# Nanobody designs against the molybdopterin synthase sulfur carrier subunit

The target is the molybdopterin synthase sulfur carrier subunit.

Target sequence: MLDVKYFGAVAEKTKVDGETLAISNLSLQELVDELEQKYDLSSLSYSIAVNQKMVQDTNSYMLMSNDVVALLPPFAGG

Starting nanobody, numbered sequentially along the chain: QVQLQESGGGLVQPGGSLRLSCAASGTLVGLNAMGWYRQAPGKERELVASITKEGYTVYAESVEGRFTISRDNVKNTLYLQMNSLKPEDTAMYYCRDGDRNSWGQGTQVTVSS

Predicted structure:
């Protein structure tokens, strides 16, 4: 089972703070694509963390059981 | 416009601890995210830790298990507890408000034997 948490403007669009998904063999990018389609998030700017670590390359991260994915307010670099 | 003031830096030996503070001139309530960045000489600023208003934390891999971020919305203060400090943690540390693109003045942390 995968845990997904929504914060800030993302949570305003999803209308929920999070959800649990049954998944296997998904990359992080595939999950993001599904969530963007489900909740119409493609116009938002947000950051993604897995297990409390920012992930920049979502295509190379394969989701594992008990991963926690957070869609976070954007945090601009300096 | 929020003004940010960092404090708590200093010179410490490897293995030591420091606690950084960031006082905001306005309220922290309503800020979606705050965080700490650091910049070593000749390098770009990098994210060290962040915390959302709901309390969700994110850490750079290089500091995980050693640093702890927290925020106190009553005192309008952001904290970074730094334990087990290493020479590679030497940098200027900056407090940042993720919603308002505000930077603090920085506080120097130097870890050397």
């Amino acid at each position: 089972m995968l845990d997904v948490k929504y914060f800030g403007a993302v949570a305003e669009k999803t209308k929920v703070d999070g959800e649990t998904l049954a998944i296997s063999n998904l990359s992080l990018q595939e999950l993001v694509d599904e969530l963007e389609q489900k909740y119409d998030l493609s116009s938002l700017s947000y950051s993604i963390a897995v297990n409390q670590k920012m992930v920049q390359d979502t295509n190379s991260y394969m989701l594992m059981s008990n991963d926690v994915v957070a869609l976070l307010p954007p945090f601009a670099g300096g | 416009q929020v003004q940010l003031q960092e404090s708590g830096g200093g010179l410490v030996q490897p293995g030591g601890s420091l606690r950084l503070s960031c006082a905001a001139s306005g309220t922290l309530v309503g800020l979606n995210a705050m965080g700490w960045y650091r910049q070593a000489p000749g390098k770009e600023r990098e994210l060290v830790a962040s915390i959302t208003k709901e309390g969700y934390t994110v850490y750079a891999e290089s500091v995980e298990g050693r640093f702890t971020i927290s925020r106190d919305n009553v005192k309008n203060t952001l904290y970074l507890q730094m334990n087990s400090l290493k020479p590679e943690d030497t940098a200027m540390y900056y407090c940042r408000d993720g919603d308002r693109n505000s930077w603090g003045q920085g506080t120097q942390v130097t870890v050397s034997s």

All structures and effects described here come from computational prediction of the interface, not from measurement.

1. Asn32His replaces a CDR1 asparagine that rests against target Pro73. The replacement is computed to be unfavorable, and the starting nanobody remains the incumbent. His32 finds no lasting partner, and contacts shift elsewhere: binder Glu64 loses its salt bridge to target Lys53, while binder Tyr59 gains a backbone hydrogen bond to target Met54. The larger ring may fit poorly beside the proline.

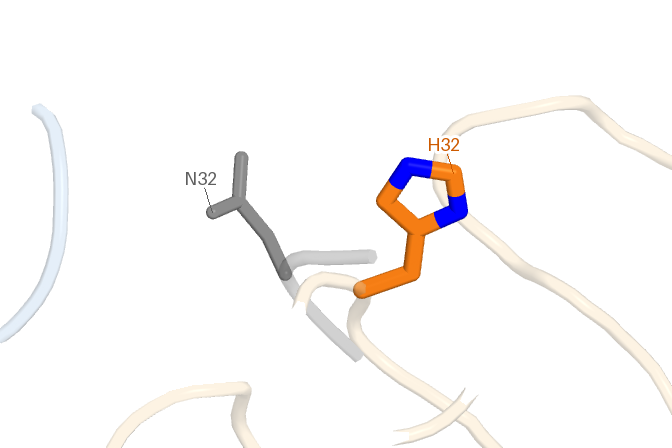
Asn32His, with the old binder overlaid on the new pose, the old side chain gray and the new one orange; target residues, blue in close-ups, are too distant to appear. Only one of the repeated predictions is pictured each time, with dashes for its possible hydrogen bonds; the text follows the consensus of the predictions, so the two can differ.

2. Val58Phe/Tyr59Met changes adjacent CDR2 residues. Val58 lies against target Gln52, Lys53 and Met54, and the backbone of Tyr59 hydrogen-bonds to that of target Gln52. Predicted binding is greatly reduced, and the pair is dropped. The design cannot be placed reliably on the target. Phenylalanine may crowd a spot where the backbones meet, but the effects of the two replacements cannot be separated.

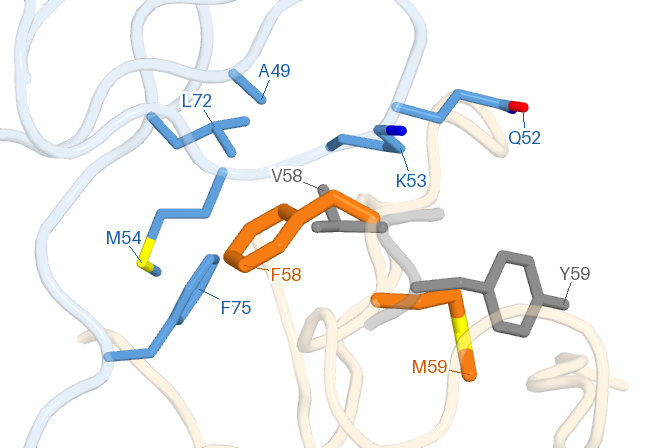
Val58Phe/Tyr59Met, shown with target Ala49, Gln52, Lys53, Met54, Leu72 and Phe75.

3. Tyr56Leu replaces a CDR2 tyrosine that touches target Lys5, Phe7, Gln52, Ala70 and Leu72 and hydrogen-bonds to the Gln52 backbone. This is predicted to diminish binding sharply, so the tyrosine stays. No dependable arrangement of the complex emerges. Leucine probably lacks the reach and flat face needed to cover this patch, which lies mostly on the target's strands.

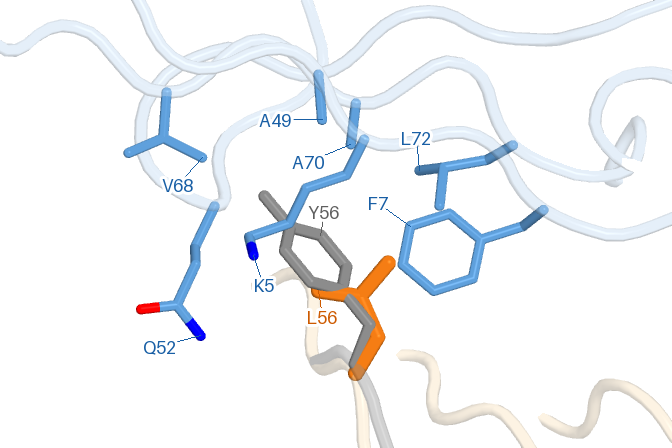
Tyr56Leu, overlaid on the earlier pose, among target residues including Lys5, Phe7, Gln52, Ala70 and Leu72.

4. Ala33Phe/Gly98Met alters a CDR1 alanine that contacts target Phe75 and a CDR3 glycine that only grazes target Pro74 and Phe75. Predicted binding is improved, and this design becomes the incumbent. Phe33 meets target Pro73 and Phe75, and Met98 also lies against Phe75. Binder Tyr37 gains a hydrogen bond to the Phe75 backbone, while binder Ser50 loses its packing with that residue. The larger nonpolar side chains plausibly bury more of the target's C-terminal tail, though this design alone cannot assign the credit to either.

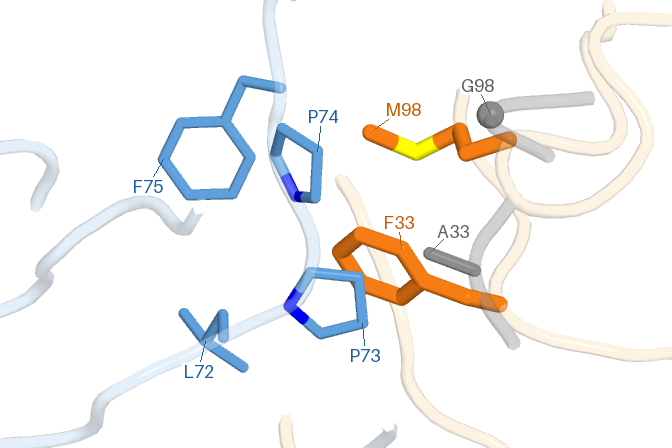
Ala33Phe/Gly98Met beside target Leu72, Pro73, Pro74 and Phe75.

5. Gly30Ser adds a small polar side chain at a CDR1 position with no persistent target contact. Predicted binding is essentially unchanged, and the incumbent keeps its glycine. Serine does not engage the target either, which probably explains why the replacement matters so little.

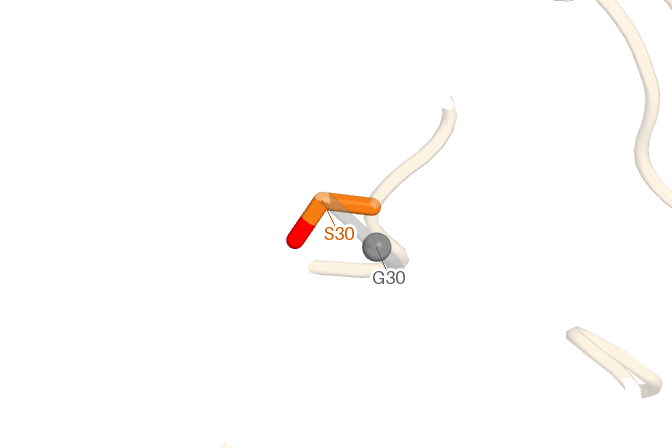
Gly30Ser, with no target residue near enough to draw.

6. Val58Trp replaces the CDR2 valine, which in the incumbent sits among target Ala49, Lys53, Met54 and Phe75. It is computed to be strongly unfavorable and is discarded. The modelled complex is too uncertain to assign new contacts. Taken with design 2, the result suggests that this space accommodates a compact side chain but has no room for an aromatic ring.

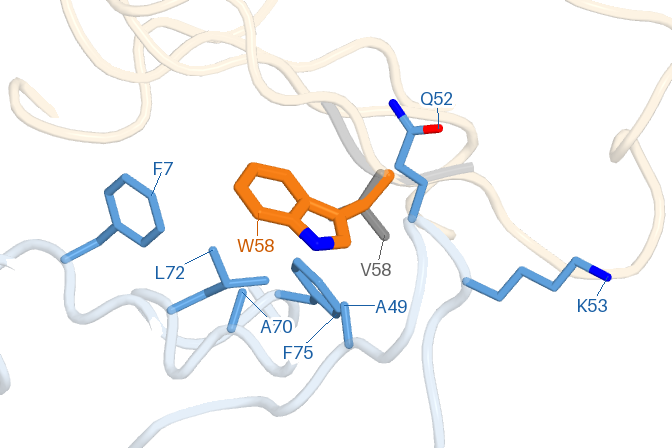
Val58Trp with nearby target residues, including Ala49, Gln52, Lys53, Leu72 and Phe75.

7. Tyr59Phe removes the hydroxyl from a CDR2 residue whose backbone pairs with that of target Gln52. The replacement is computed to be about neutral and is not carried forward. Phe59 makes the same hydrogen bond. Because the interaction runs through the main chain, the hydroxyl appears dispensable.

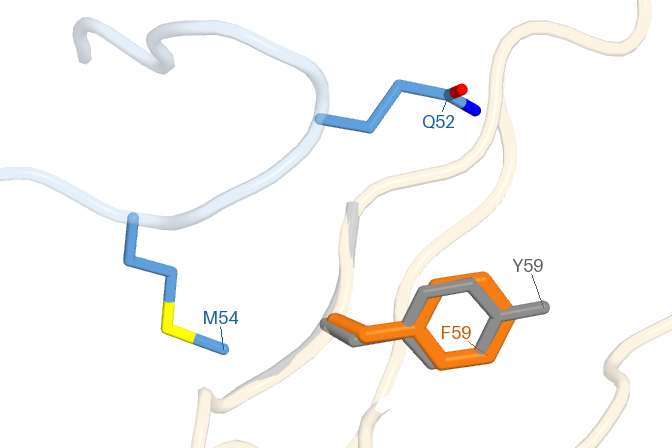
Tyr59Phe alongside target Gln52 and Met54.

8. Tyr56Leu is now made in the incumbent carrying Phe33 and Met98, where the tyrosine still covers target Lys5, Phe7, Gln52, Ala70 and Leu72. Predicted binding is again greatly reduced, and the incumbent stands. Leu56 reaches only target Phe7, and a new contact between binder Phe33 and target Leu72 does not compensate. This supports the inference that hydrophobic character alone is insufficient here without the span of the ring.

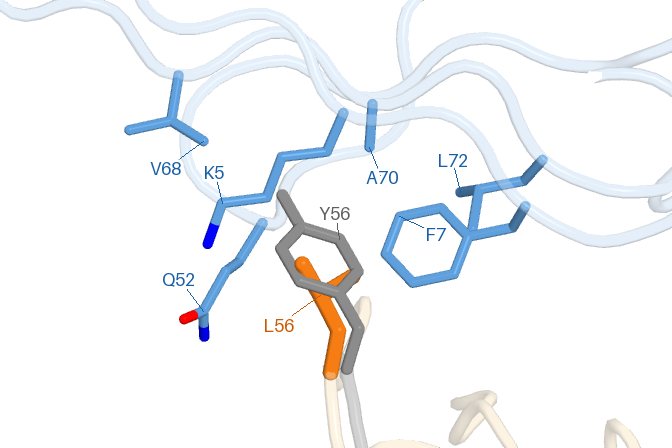
Tyr56Leu facing target Lys5, Phe7, Gln52, Val68, Ala70 and Leu72.

9. Ser50Asn/Tyr56Arg changes the same tyrosine together with a CDR2 serine that lightly brushes target Phe75. The pair is predicted to diminish binding severely and is set aside. The nanobody's position on the target is unresolved. Arginine removes the aromatic ring and would bring a positive charge near target Lys5, a likely cost, although Asn50 may also contribute.

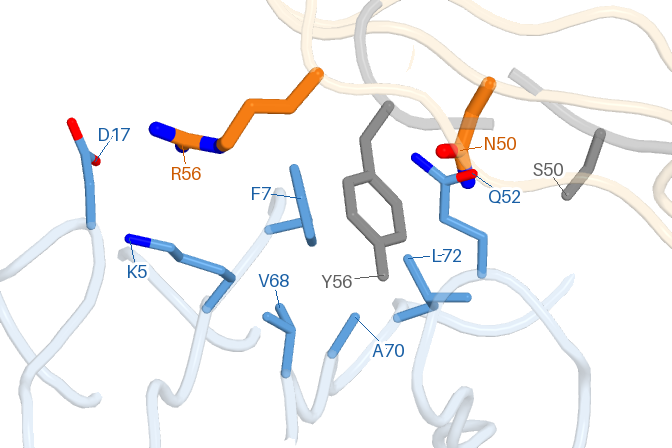
Ser50Asn/Tyr56Arg with target residues including Lys5, Phe7, Asp17, Gln52 and Leu72.

10. Thr52Val exchanges a hydroxyl for a methyl group on a CDR2 residue that leans on target Phe7. The replacement is predicted to boost binding, giving a new incumbent. Val52 touches the same phenylalanine and gains no other partner. Valine has nearly the shape of threonine, so the benefit may come from presenting a wholly nonpolar surface to the aromatic ring.

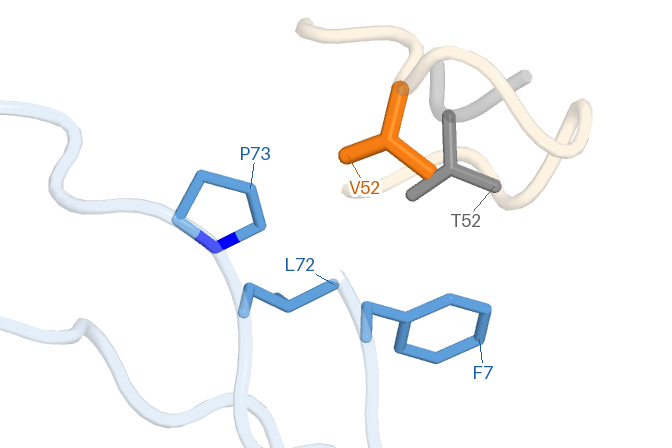
Thr52Val near target Phe7, Leu72 and Pro73.

11. Phe33Ala restores the original CDR1 residue in place of a ring that now contacts target Pro73, Pro74 and Phe75. Predicted binding is reduced, so Phe33 is retained. Alanine keeps only the Pro73 contact. With Met98 still present, this design isolates a contribution from Phe33, probably its broader coverage of the tail. The separate value of Met98 remains unknown.

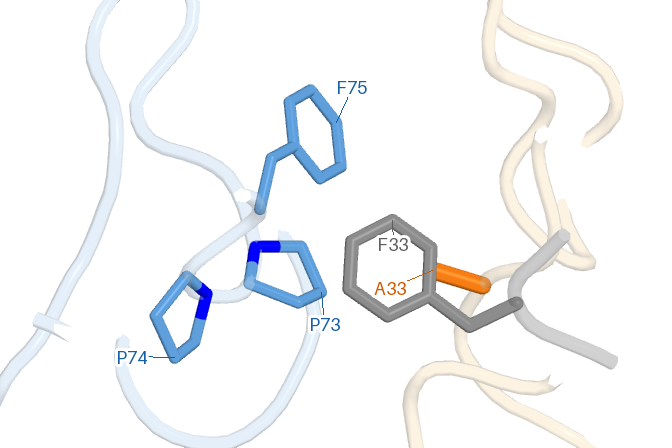
Phe33Ala beside target Pro73, Pro74 and Phe75.

12. Phe33Tyr/Glu54Val adds a hydroxyl to that ring, which lies along target Pro73 to Phe75, and replaces a CDR2 glutamate resting on target Phe7. The combination is computed to be highly unfavorable and is not kept. Tyr33 touches Pro73 and hydrogen-bonds to its backbone but gives up Pro74 and Phe75, while Val54 scarcely reaches Phe7. Lost packing at either site, or both, could outweigh the new hydrogen bond.

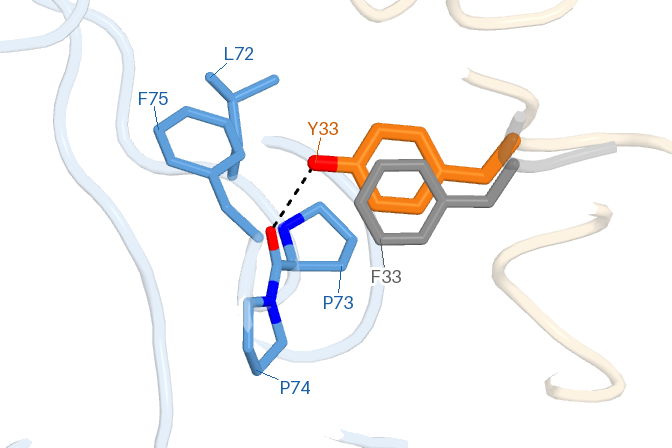
Phe33Tyr with target Leu72, Pro73, Pro74 and Phe75.

13. Ser50Leu enlarges the CDR2 serine that makes only glancing contact with target Phe75. Predicted binding is about the same, and serine stays. Leu50 does settle against Phe75, but binder Phe33 and Val58 lose their contacts with that residue, and binder Arg96 loses its hydrogen bond to the Phe75 backbone. The leucine seems to trade existing interactions for its own with no net benefit.

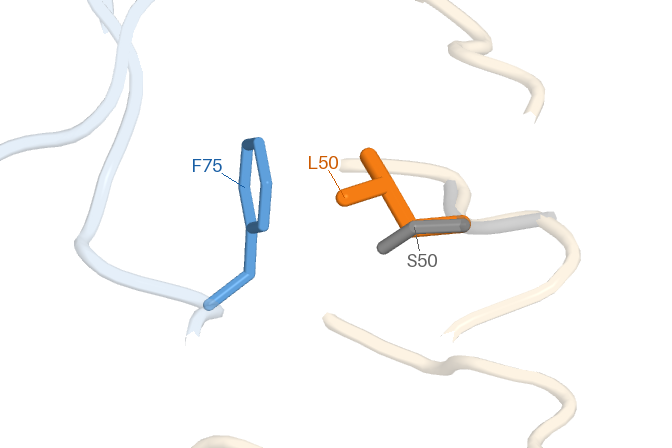
Ser50Leu next to target Phe75.

14. Tyr56Glu puts an acidic side chain in place of the CDR2 ring spanning target Lys5, Phe7, Gln52, Ala70 and Leu72. A large reduction in binding is predicted, leaving the incumbent in place. Glu56 forms a salt bridge with Lys5 and still touches Phe7, but the remaining packing disappears, as does the backbone hydrogen bond from binder Thr57 to target Gln52. A charge pair appears to be a poor substitute for covering this largely nonpolar patch.

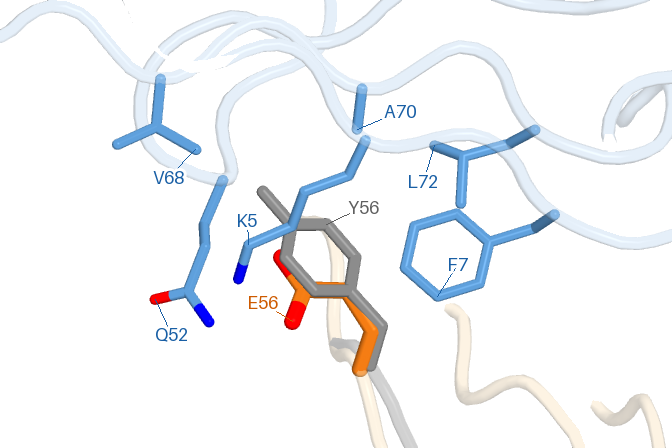
Tyr56Glu facing target Lys5, Phe7, Gln52, Val68, Ala70 and Leu72.

15. Asn101Tyr replaces a CDR3 asparagine that touches Gly78, the target's C-terminal residue. This design is computed to be unfavorable and is not adopted. Despite its size, Tyr101 makes no sustained contact with the target. The bulky ring may be hard to accommodate near the end of the tail.

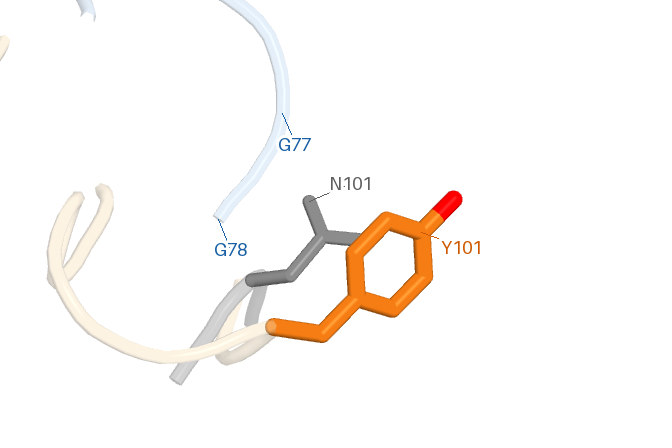
Asn101Tyr near target Gly77 and Gly78.

16. Asn101Gly removes the side chain from the same CDR3 position next to target Gly78. Predicted binding is effectively unchanged, and the asparagine is kept. Gly101 also loses the contact, while binder Arg96 gains a hydrogen bond to the backbone of target Gly77. Either the Gly78 contact is worth little or the new bond offsets it, so its loss alone need not explain the tyrosine result.

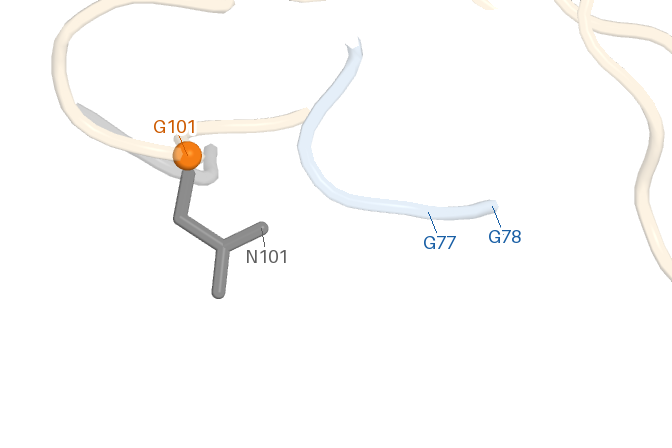
Asn101Gly near target Gly77 and Gly78.

17. Leu31Glu introduces a charge at a CDR1 position that has no regular partner on the target. The replacement is computed to be favorable, and the design becomes the incumbent. Glu31 has no regular partner either, so the contacts do not explain the gain.

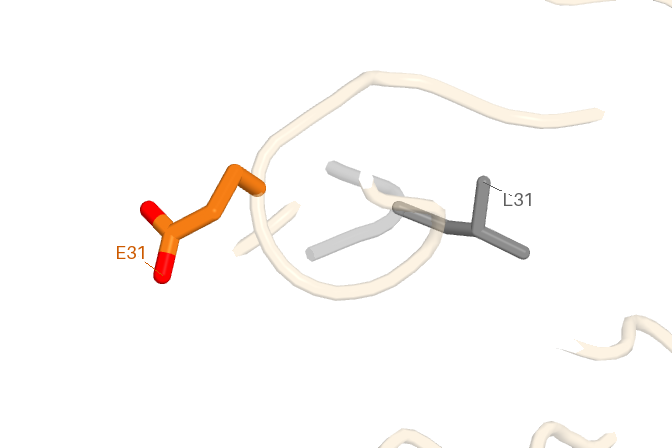
Leu31Glu, with the old binder overlaid on the new pose and no target residue near enough to draw.

The best design overall is design 17, which carries Leu31Glu/Ala33Phe/Thr52Val/Gly98Met. Its predicted binding is greatly improved over the starting nanobody, and its interface is modelled with confidence.

Final sequence: QVQLQESGGGLVQPGGSLRLSCAASGTLVGENFMGWYRQAPGKERELVASIVKEGYTVYAESVEGRFTISRDNVKNTLYLQMNSLKPEDTAMYYCRDMDRNSWGQGTQVTVSS

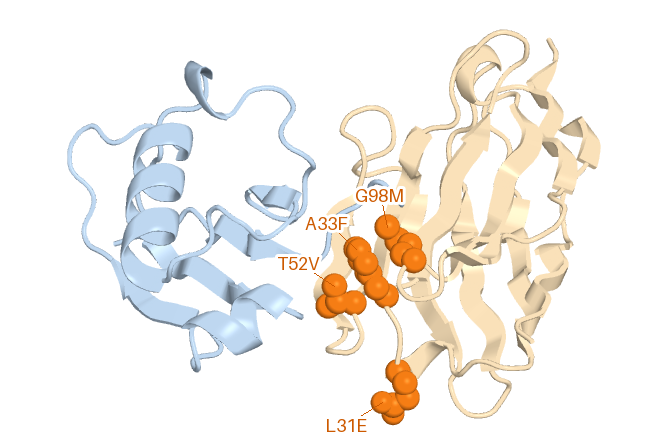
The whole final complex, with the target pale blue, the binder pale orange and the side chains that differ from the start as orange spheres.

The predictions favor a binder that covers the target's strands with Tyr56 and sets a small nonpolar residue, Val52, against target Phe7. They also favor a compact Val58 beside target Ala49, Lys53 and Met54, flanked by hydrogen bonds from binder Thr57 and the Tyr59 backbone to the target's Gln52 to Met54 loop. Along the tail, phenylalanine is preferred at binder position 33, against target Pro73 and Phe75. Binder Met98 also contacts Phe75, whose backbone is held by binder Tyr37 and Arg96. Glutamate is favored over leucine at binder position 31, for reasons that are unclear.

On the binder, the predictions argue against aliphatic or charged residues at 56, bulky aromatics at 58, alanine at 33, histidine at 32, tyrosine at 101 and the Phe33Tyr/Glu54Val pair. In these designs, a new salt bridge or hydrogen bond does not make up for lost aromatic packing.